Target, a DUF465 domain-containing protein from Alteromonadales: MTIEKHDLLHEFPDHHHTIRHLKMHDNHFAKLFNQYNELDQEVRHIEEGITAKSDEYLETCKKVRVKLKDELFGMIKQTEATL

Starting nanobody: QVQLVESGGGLVQAGGSLRLSCAASGRTFNIAITGWFRQAQGKEREFVATIRRSDGSTYYTNSVKGRFTISRDDATNTVYLQMNSLKPEDTAIYYCAAVEFDYPGDAVIRILFGYWGQGTQVTVSS

Co-folded model of the target and the binder:
């Protein structure tokens, strides 16, 4: 079974310049960005059978991944609106 | 933008007690979960205990249940770890860590702990 990658560059293809800017200039964005990517890797490893975790743990990770994605997207849109 | 400072570590004999403190400063209103982790020499950092700000619920790793108690003092933004009946295998550097996103359930998702203190040494002699 192939597990799709959900990294932010693939999720936000039209926003790469803003993402690069925020990663370089906003420590909070950079921290959340890294947490999202690590969490996405954790989800993929569980679904691929590489890492054994409970169904509850996996579901919690997926919910937090959505919450992080929404937070990051809000920061991207706010930055683009103020340029 | 959040700083965590641990204190209260030291040398204690087996069977003894210590209370660790984790004082938070900065933008502390963003902290949703505070936890303690520990790292013994030559081992990976492991989860010890967490406390959730919203409802005060606590979670412990099995090896410390009944011996350790995590608590929070709202007035001072300080989280405590009361460690009783200490054993030599409790010897480690103890780290305070914090998560800024509240999430349901008792899962400890280490990735989300984005703020860490410098650690405080606890040594339990036989």
């Amino acid at each position: 079974m192939t597990i799709e990658k959900h990294d932010l560059l693939h999720e936000f293809p039209d926003h790469h310049h803003t993402i690069r800017h925020l990663k370089m200039h906003d420590n909070h964005f950079a921290k959340l960005f890294n947490q999202y990517n690590e969490l996405d890797q954790e989800v993929r490893h569980i679904e691929e059978g590489i890492t054994a975790k409970s169904d509850e743990y996996l579901e919690t990770c997926k919910k937090v991944r959505v919450k992080l994605k929404d937070e990051l997207f809000g920061m991207i849109k706010q930055t683009e609106a103020t340029l | 933008q959040v700083q965590l400072v641990e204190s209260g570590g030291g040398l204690v004999q087996a069977g003894g007690s210590l209370r660790l403190s984790c004082a938070a400063s900065g933008r502390t209103f963003n902290i949703a979960i505070t936890g303690w982790f520990r790292q013994a020499q030559g081992k990976e950092r492991e989860f010890v205990a967490t406390i959730r700000r919203s409802d005060g619920s606590t979670y412990y790793t099995n090896s410390v249940k009944g011996r350790f108690t995590i608590s929070r003092d709202d007035a001072t933004n300080t989280v405590y770890l009361q460690m009783n009946s200490l054993k030599p295998e409790d010897t480690a550097i103890y780290y305070c860590a914090a998560v800024e996103f509240d999430y349901p359930g008792d899962a400890v998702i280490r990735i989300l702990f984005g703020y860490w203190g410098q650690g405080t040494q606890v040594t339990v002699s036989s």

Both chains are numbered sequentially, without an antibody numbering scheme. The site is a helical surface formed by target residues between H28 and E42 and between E56 and E71. The binder meets it with its CDR3 loop, where all edits lie unless noted. Every structure and binding outcome here is computed, not measured. Each variant is compared with the parent sequence, the best design up to that point.

## Variant 1

Binder E100 grazes target H28 and L32, F101 packs against L32, K67 and L68, and Y115 rests on K31. What does E100R/F101R/Y115L do?

Result: It scores below the parent sequence. R101 forms a salt bridge with target E71, but R100 and L115 find no lasting partner. One charge pair probably cannot replace the lost aromatic packing.

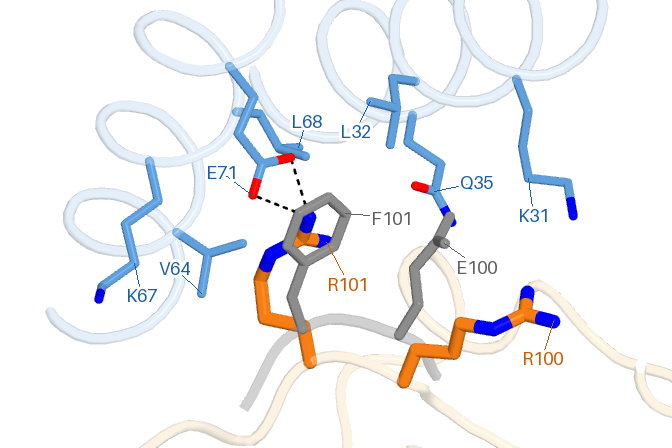
F101R/E100R near target L32, K67, L68 and E71, with old side chains gray, new ones orange and target residues blue. Dashes in these pictures mark polar contacts in a single prediction; the description keeps to bonds found in a majority of the models.

## Variant 2

Binder V99 has no steady contact, G105 brushes target E56, and A107 sits on Y57. How does V99S/G105D/A107V fare?

Result: It scores above the parent sequence and replaces it. V107 packs against both target E56 and Y57, while S99 and D105 make no steady contact. The larger valine plausibly helps, though its effect is not isolated.

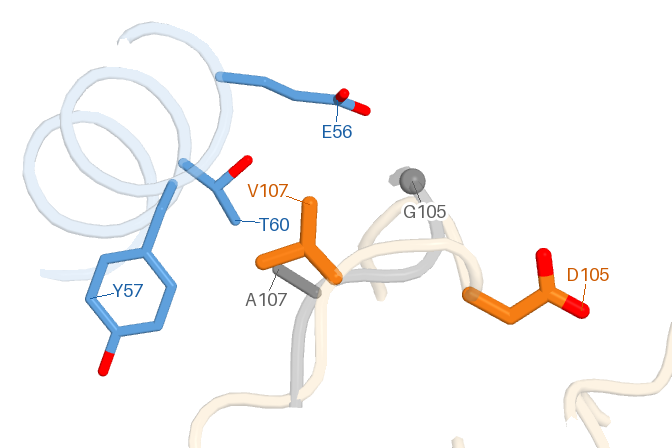
A107V/G105D beside target E56, Y57 and T60.

## Variant 3

Binder R110 has no lasting contact with the target. Does R110L matter?

Result: The variant scores above the parent sequence, and the edit is kept. L110 also lacks a partner, but binder E100 gains a hydrogen bond to target H28. The benefit may be indirect, through loop shape.

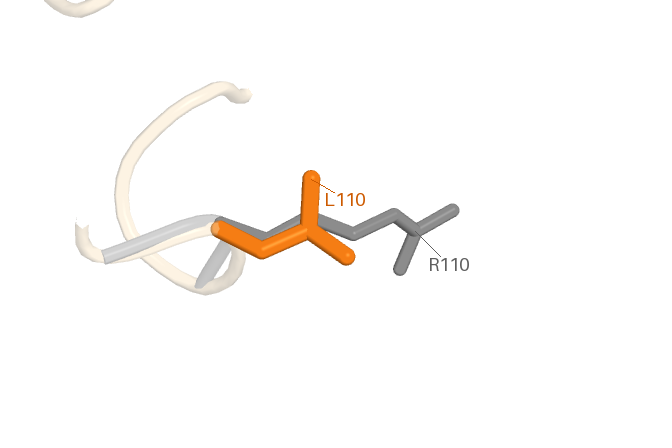
R110L, with no target residue near enough to draw.

## Variant 4

Binder D102 skims target V64 and K67, and V107 covers E56, Y57 and T60. I111 packs against target E38, L39 and E42 and hydrogen-bonds to Q35 through its backbone. What follows from D102E/V107E/I111G?

Result: The design scores far below the parent sequence. G111 keeps only the backbone bond. E107 hydrogen-bonds to target S54 but lies near the like-charged E56. Lost packing and repulsion probably both contribute.

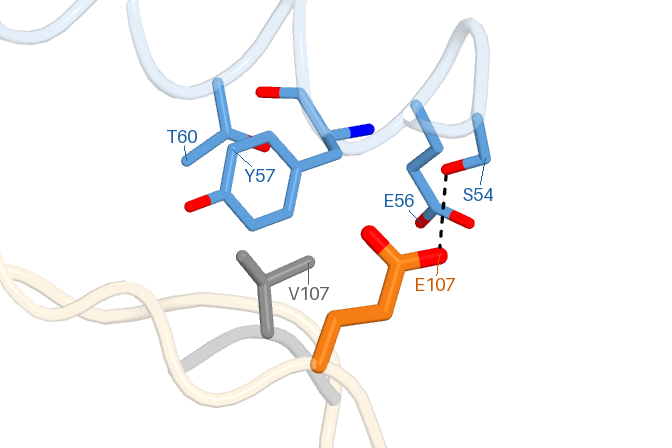
V107E among target S54, E56, Y57 and T60.

## Variant 5

Binder Y103 rests on target T60, P104 grazes it, and I111 lies against E38, L39 and E42. How does Y103L/P104D/I111L compare?

Result: It scores far below the parent sequence. L111 preserves the old contacts and L103 moves to target V64, while binder Q1 and E100 let go of target H28. The contacts give no clear explanation for so large a drop.

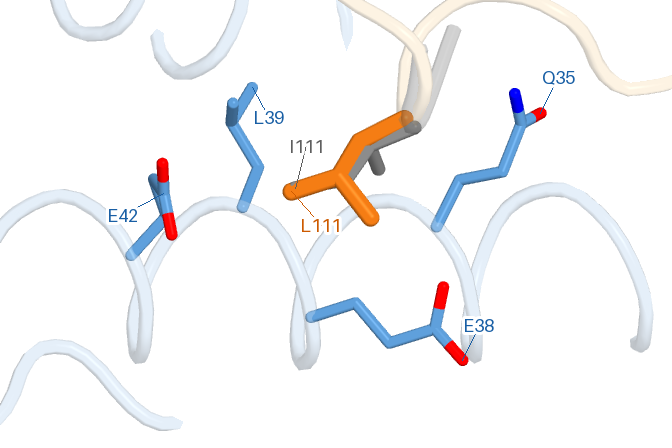
I111L against target Q35, E38, L39 and E42.

## Variant 6

Binder E100 hydrogen-bonds to target H28, Y103 touches T60, and L112 packs against V64 while its backbone bonds to Q35. What happens with E100D/Y103Q/L112R?

Result: This variant scores far below the parent sequence, and its placement on the target is uncertain. Putting a charge beside the nonpolar target V64 is one possible cause.

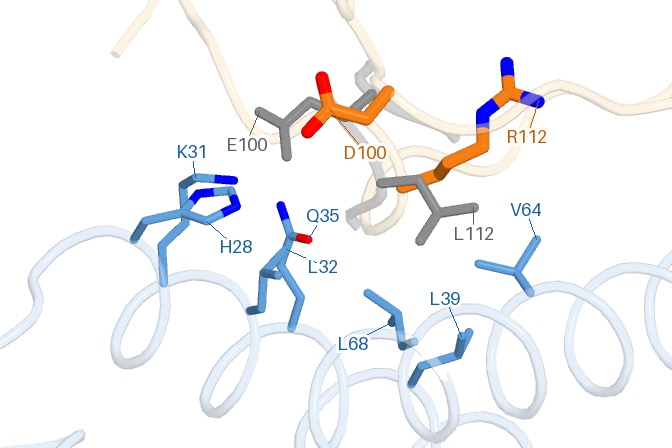
L112R/E100D near target H28, Q35, L39 and V64.

## Variant 7

Binder V107 covers target E56, Y57 and T60, I111 meets E38, L39 and E42, and G114 skims K31 and Q35. Where does V107K/I111Y/G114Y land?

Result: It scores far below the parent sequence, with no reliable docking arrangement. All three side chains grow, so crowding is a plausible reason.

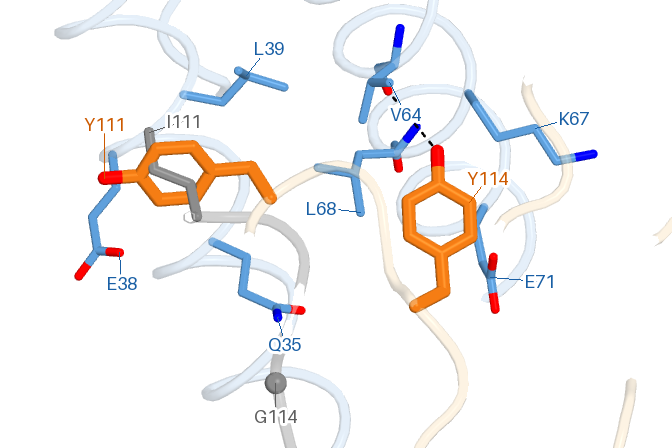
I111Y/G114Y near target Q35, E38 and L39.

## Variant 8

Binder E100 bonds to target H28, L112 lies on V64, and G114 brushes K31 and Q35. What is the effect of E100T/L112F/G114Y?

Result: The combination scores far below the parent sequence. F112 reaches target Q35, L39, V64 and L68, and Y114 meets K31. However, T100 loses the H28 bond, and binder Y103 and V107 each shed a contact. The added bulk may displace the loop.

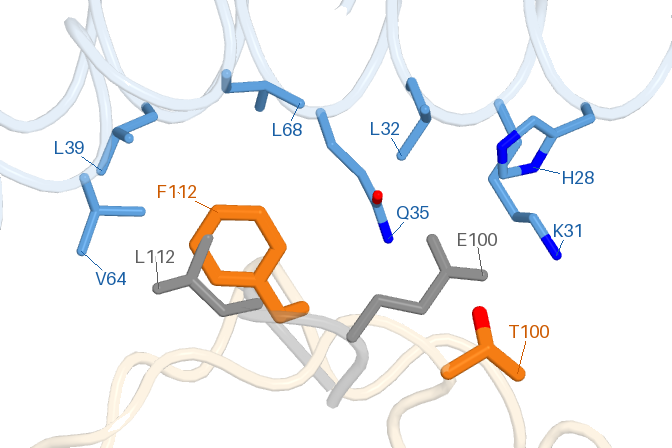
L112F/E100T near target H28, K31, L39, V64 and L68.

## Variant 9

Binder V107, V108 and I109 surround target Y57, with V108 touching only lightly and I109 also packing against T60 and C61. How does V107I/V108T/I109T do?

Result: It scores far below the parent sequence, and no dependable complex emerges. Two polar threonines may suit this hydrophobic stretch poorly.

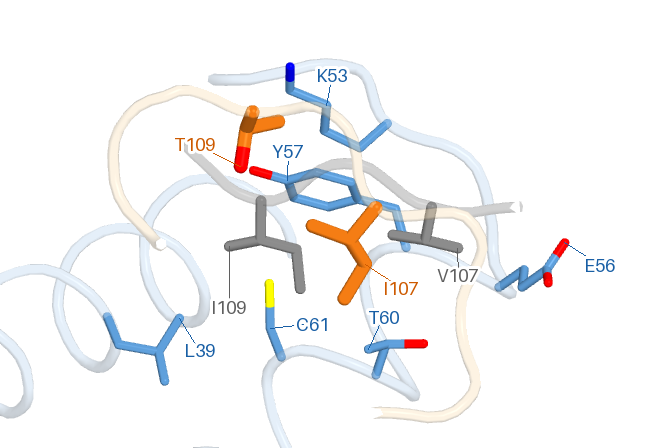
I109T/V107I, overlaid on the parent sequence's pose, near target Y57, T60 and C61.

## Variant 10

Binder E100 bonds to target H28, D102 grazes V64 and K67, and G114 grazes K31 and Q35. What comes of E100I/D102L/G114T?

Result: The design scores far below the parent sequence. T114 hydrogen-bonds to target Q35, but I100 and L102 hardly engage. Trading glutamate for a side chain that cannot hydrogen-bond may contribute.

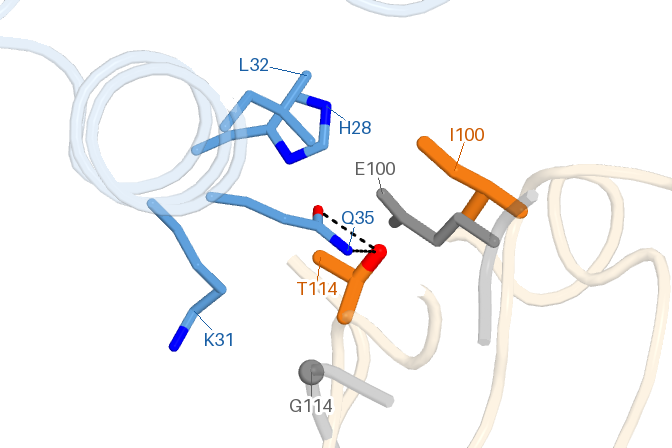
G114T/E100I beside target H28, K31, L32 and Q35.

## Variant 11

Binder A32, in CDR1, and L110 have no steady partners, while V107 covers target E56, Y57 and T60. What does A32P/V107A/L110P bring?

Result: It scores far below the parent sequence. A107 and P110 only brush target Y57, and binder E100 loses its bond to target H28. Alanine probably fills the space less well, and the prolines may distort the loops.

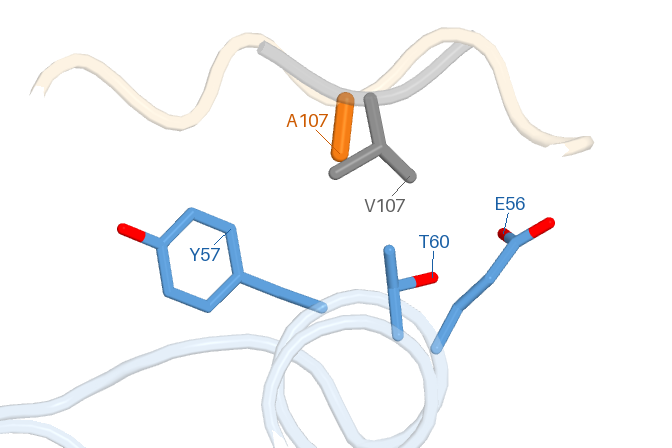
V107A beside target E56, Y57 and T60.

## Variant 12

Binder R27, in CDR1, has no lasting contact, P104 skims target T60, and Y115 packs against K31. How does R27Y/P104D/Y115S fare?

Result: This one scores above the parent sequence and takes its place. None of the new side chains makes firm contact. Binder N30 now meets target H28, and F101 trades target L32 for K67 and E71, suggesting a favorable resettling that no single edit can claim.

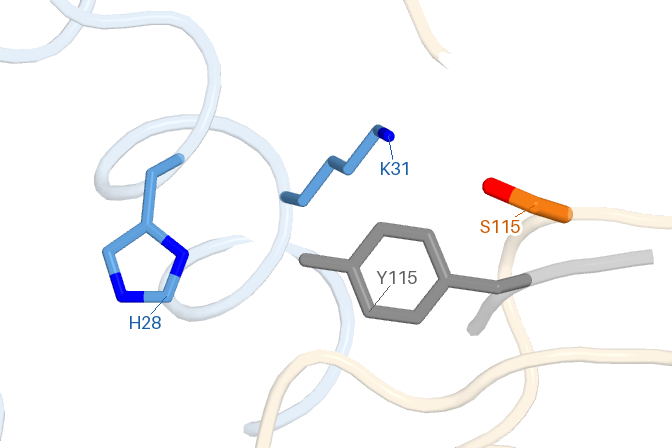
Y115S near target H28 and K31.

## Variant 13

Binder I111 now packs against target Q35, E38 and E42, with a backbone bond to Q35. What does I111G do alone?

Result: It scores far below the parent sequence. G111 loses the bond and only grazes target Q35 and E38. The isoleucine apparently both covers the helix and steadies the backbone.

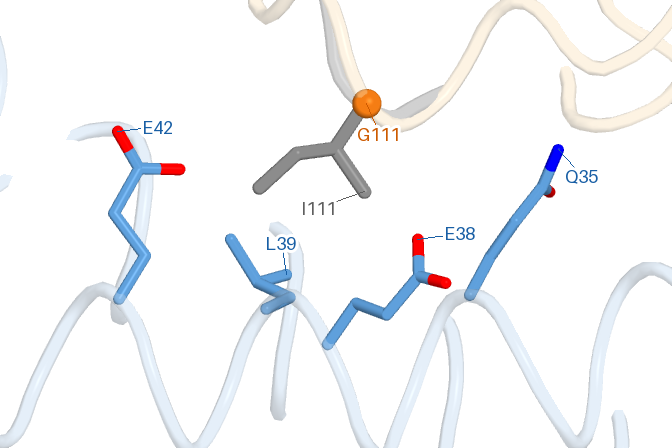
I111G facing target Q35, E38, L39 and E42.

## Variant 14

Binder N30, in CDR1, rests on target H28, I111 holds Q35, E38 and E42, and G114 brushes Q35. How does N30P/I111V/G114H compare?

Result: The variant scores far below the parent sequence. H114 hydrogen-bonds to target Q35, but binder P30 leaves target H28, and V111 loses the backbone bond and E42. Valine may be too short here.

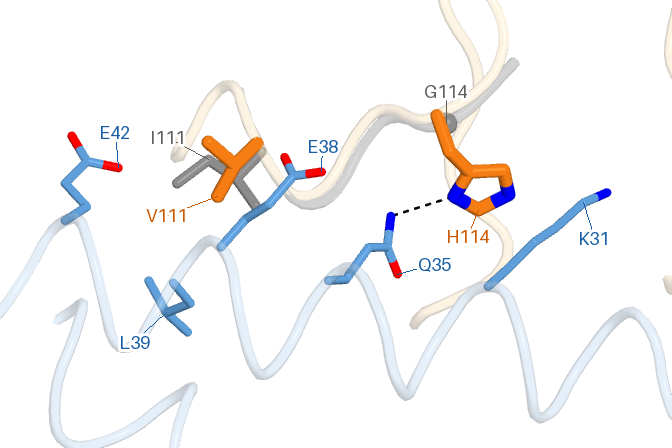
I111V/G114H near target K31, Q35, E38, L39 and E42.

## Variant 15

Binder F101 spans target V64, K67, L68 and E71, V108 skims Y57, and I111 bonds to Q35. What follows from F101L/V108P/I111L?

Result: It scores far below the parent sequence. L101 retains only target K67 and L68, and L111 still packs but loses the Q35 bond. Leucine seems to cover less than the aromatic ring did.

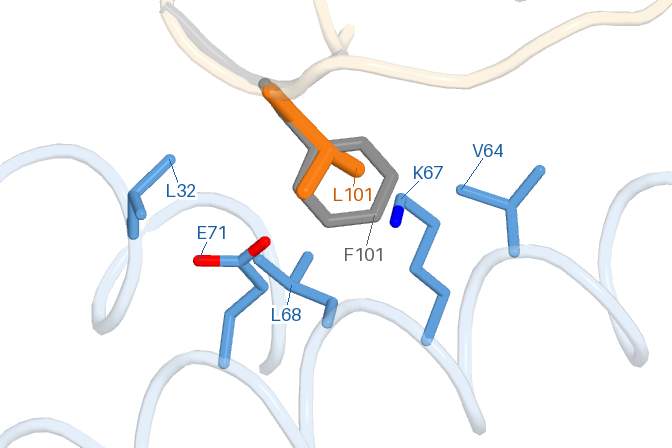
F101L beside target V64, K67, L68 and E71.

## Variant 16

Binder E100 bonds to target H28 and forms a salt bridge with K31, F101 covers the patch around L68, and F113 grazes Q35. Where does E100D/F101V/F113L land?

Result: The design scores far below the parent sequence and has no trustworthy bound position. Shortening two neighboring contact residues may put their partners out of reach.

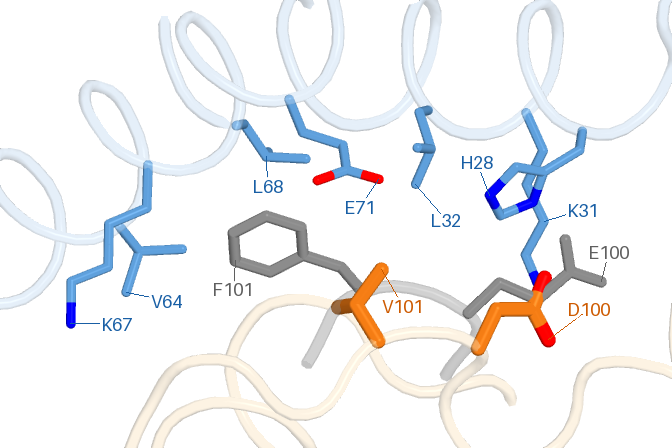
F101V/E100D near target H28, K31, V64 and L68.

## Variant 17

Binder F101 covers the patch around target L68, I109 packs against T60, C61 and V64, and G114 brushes Q35. What happens with F101Q/I109L/G114R?

Result: It scores far below the parent sequence. L109 adds target Y57, R114 forms a salt bridge with E38, and Q101 hydrogen-bonds to Q35. Yet Q101 packs only against target L68, and binder N30 and E100 lose contacts with target H28. These losses probably outweigh the gains.

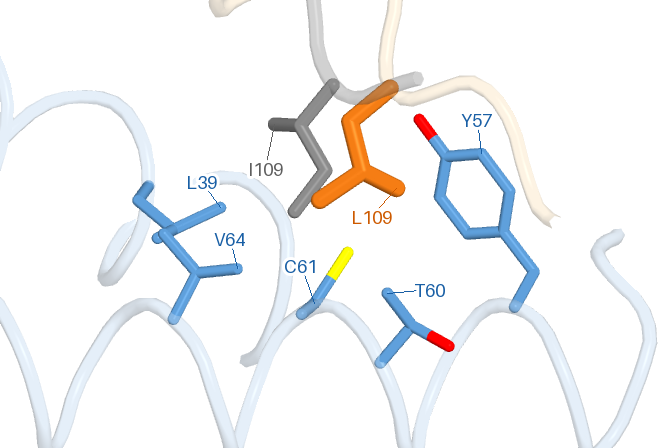
I109L among target Y57, T60, C61 and V64.

## Variant 18

Binder D105 rests on target T60, I111 holds Q35, E38 and E42, and S115 skims K31. How does D105L/I111S/S115Y do?

Result: This variant scores far below the parent sequence. Y115 packs against target K31, but E100 loses its salt bridge there and L105 has no steady partner. S111 keeps only the backbone bond, so lost packing is again a likely cause.

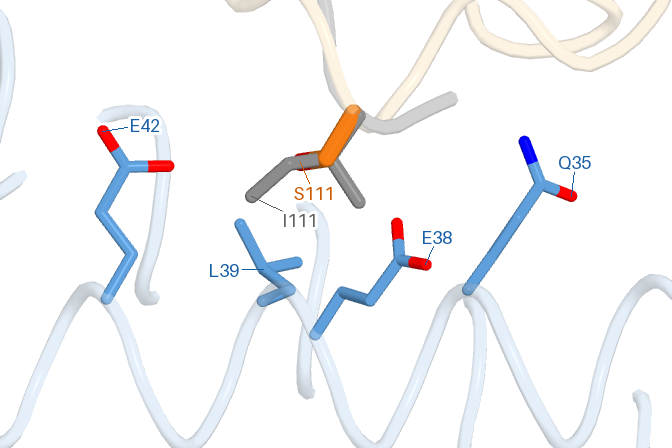
I111S facing target Q35, E38, L39 and E42.

## What the target wants

The best design is variant 12, which carries R27Y/V99S/P104D/G105D/A107V/R110L/Y115S. It scores far above the start, and its interface is predicted with confidence.

Final sequence: QVQLVESGGGLVQAGGSLRLSCAASGYTFNIAITGWFRQAQGKEREFVATIRRSDGSTYYTNSVKGRFTISRDDATNTVYLQMNSLKPEDTAIYYCAASEFDYDDDVVILILFGSWGQGTQVTVSS

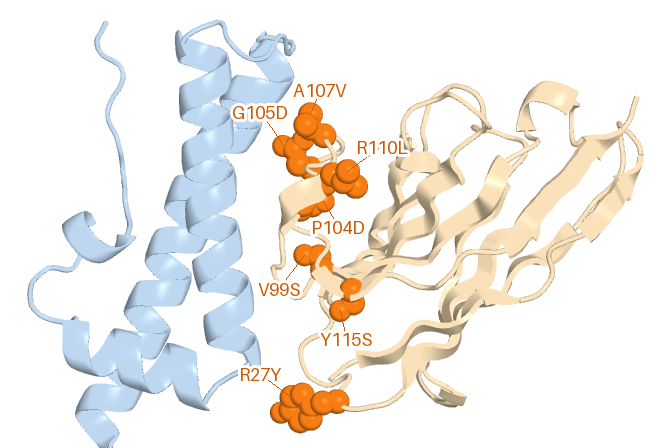
The final complex, with the target pale blue, the binder pale orange and side chains that differ from the start as orange spheres.

The predictions favor a largely hydrophobic CDR3 laid across the helices. The clearest case is binder I111, which covers target Q35, E38 and E42 and joins L112 in backbone bonds to Q35. Evidence from combined edits also favors an aromatic ring at 101 over target V64, K67, L68 and E71, valine at 107 against Y57, and aliphatic side chains at 109 and 112 near V64. At the edge, glutamate at 100 suits target H28 and K31. Away from steady contact, leucine at 110 is favored over arginine.

The predictions discourage shrinking 101 or 111, placing charges at 107 or 112, and enlarging G114, although only I111G was tested alone. New hydrogen bonds or salt bridges do not appear to make up for lost packing on this surface.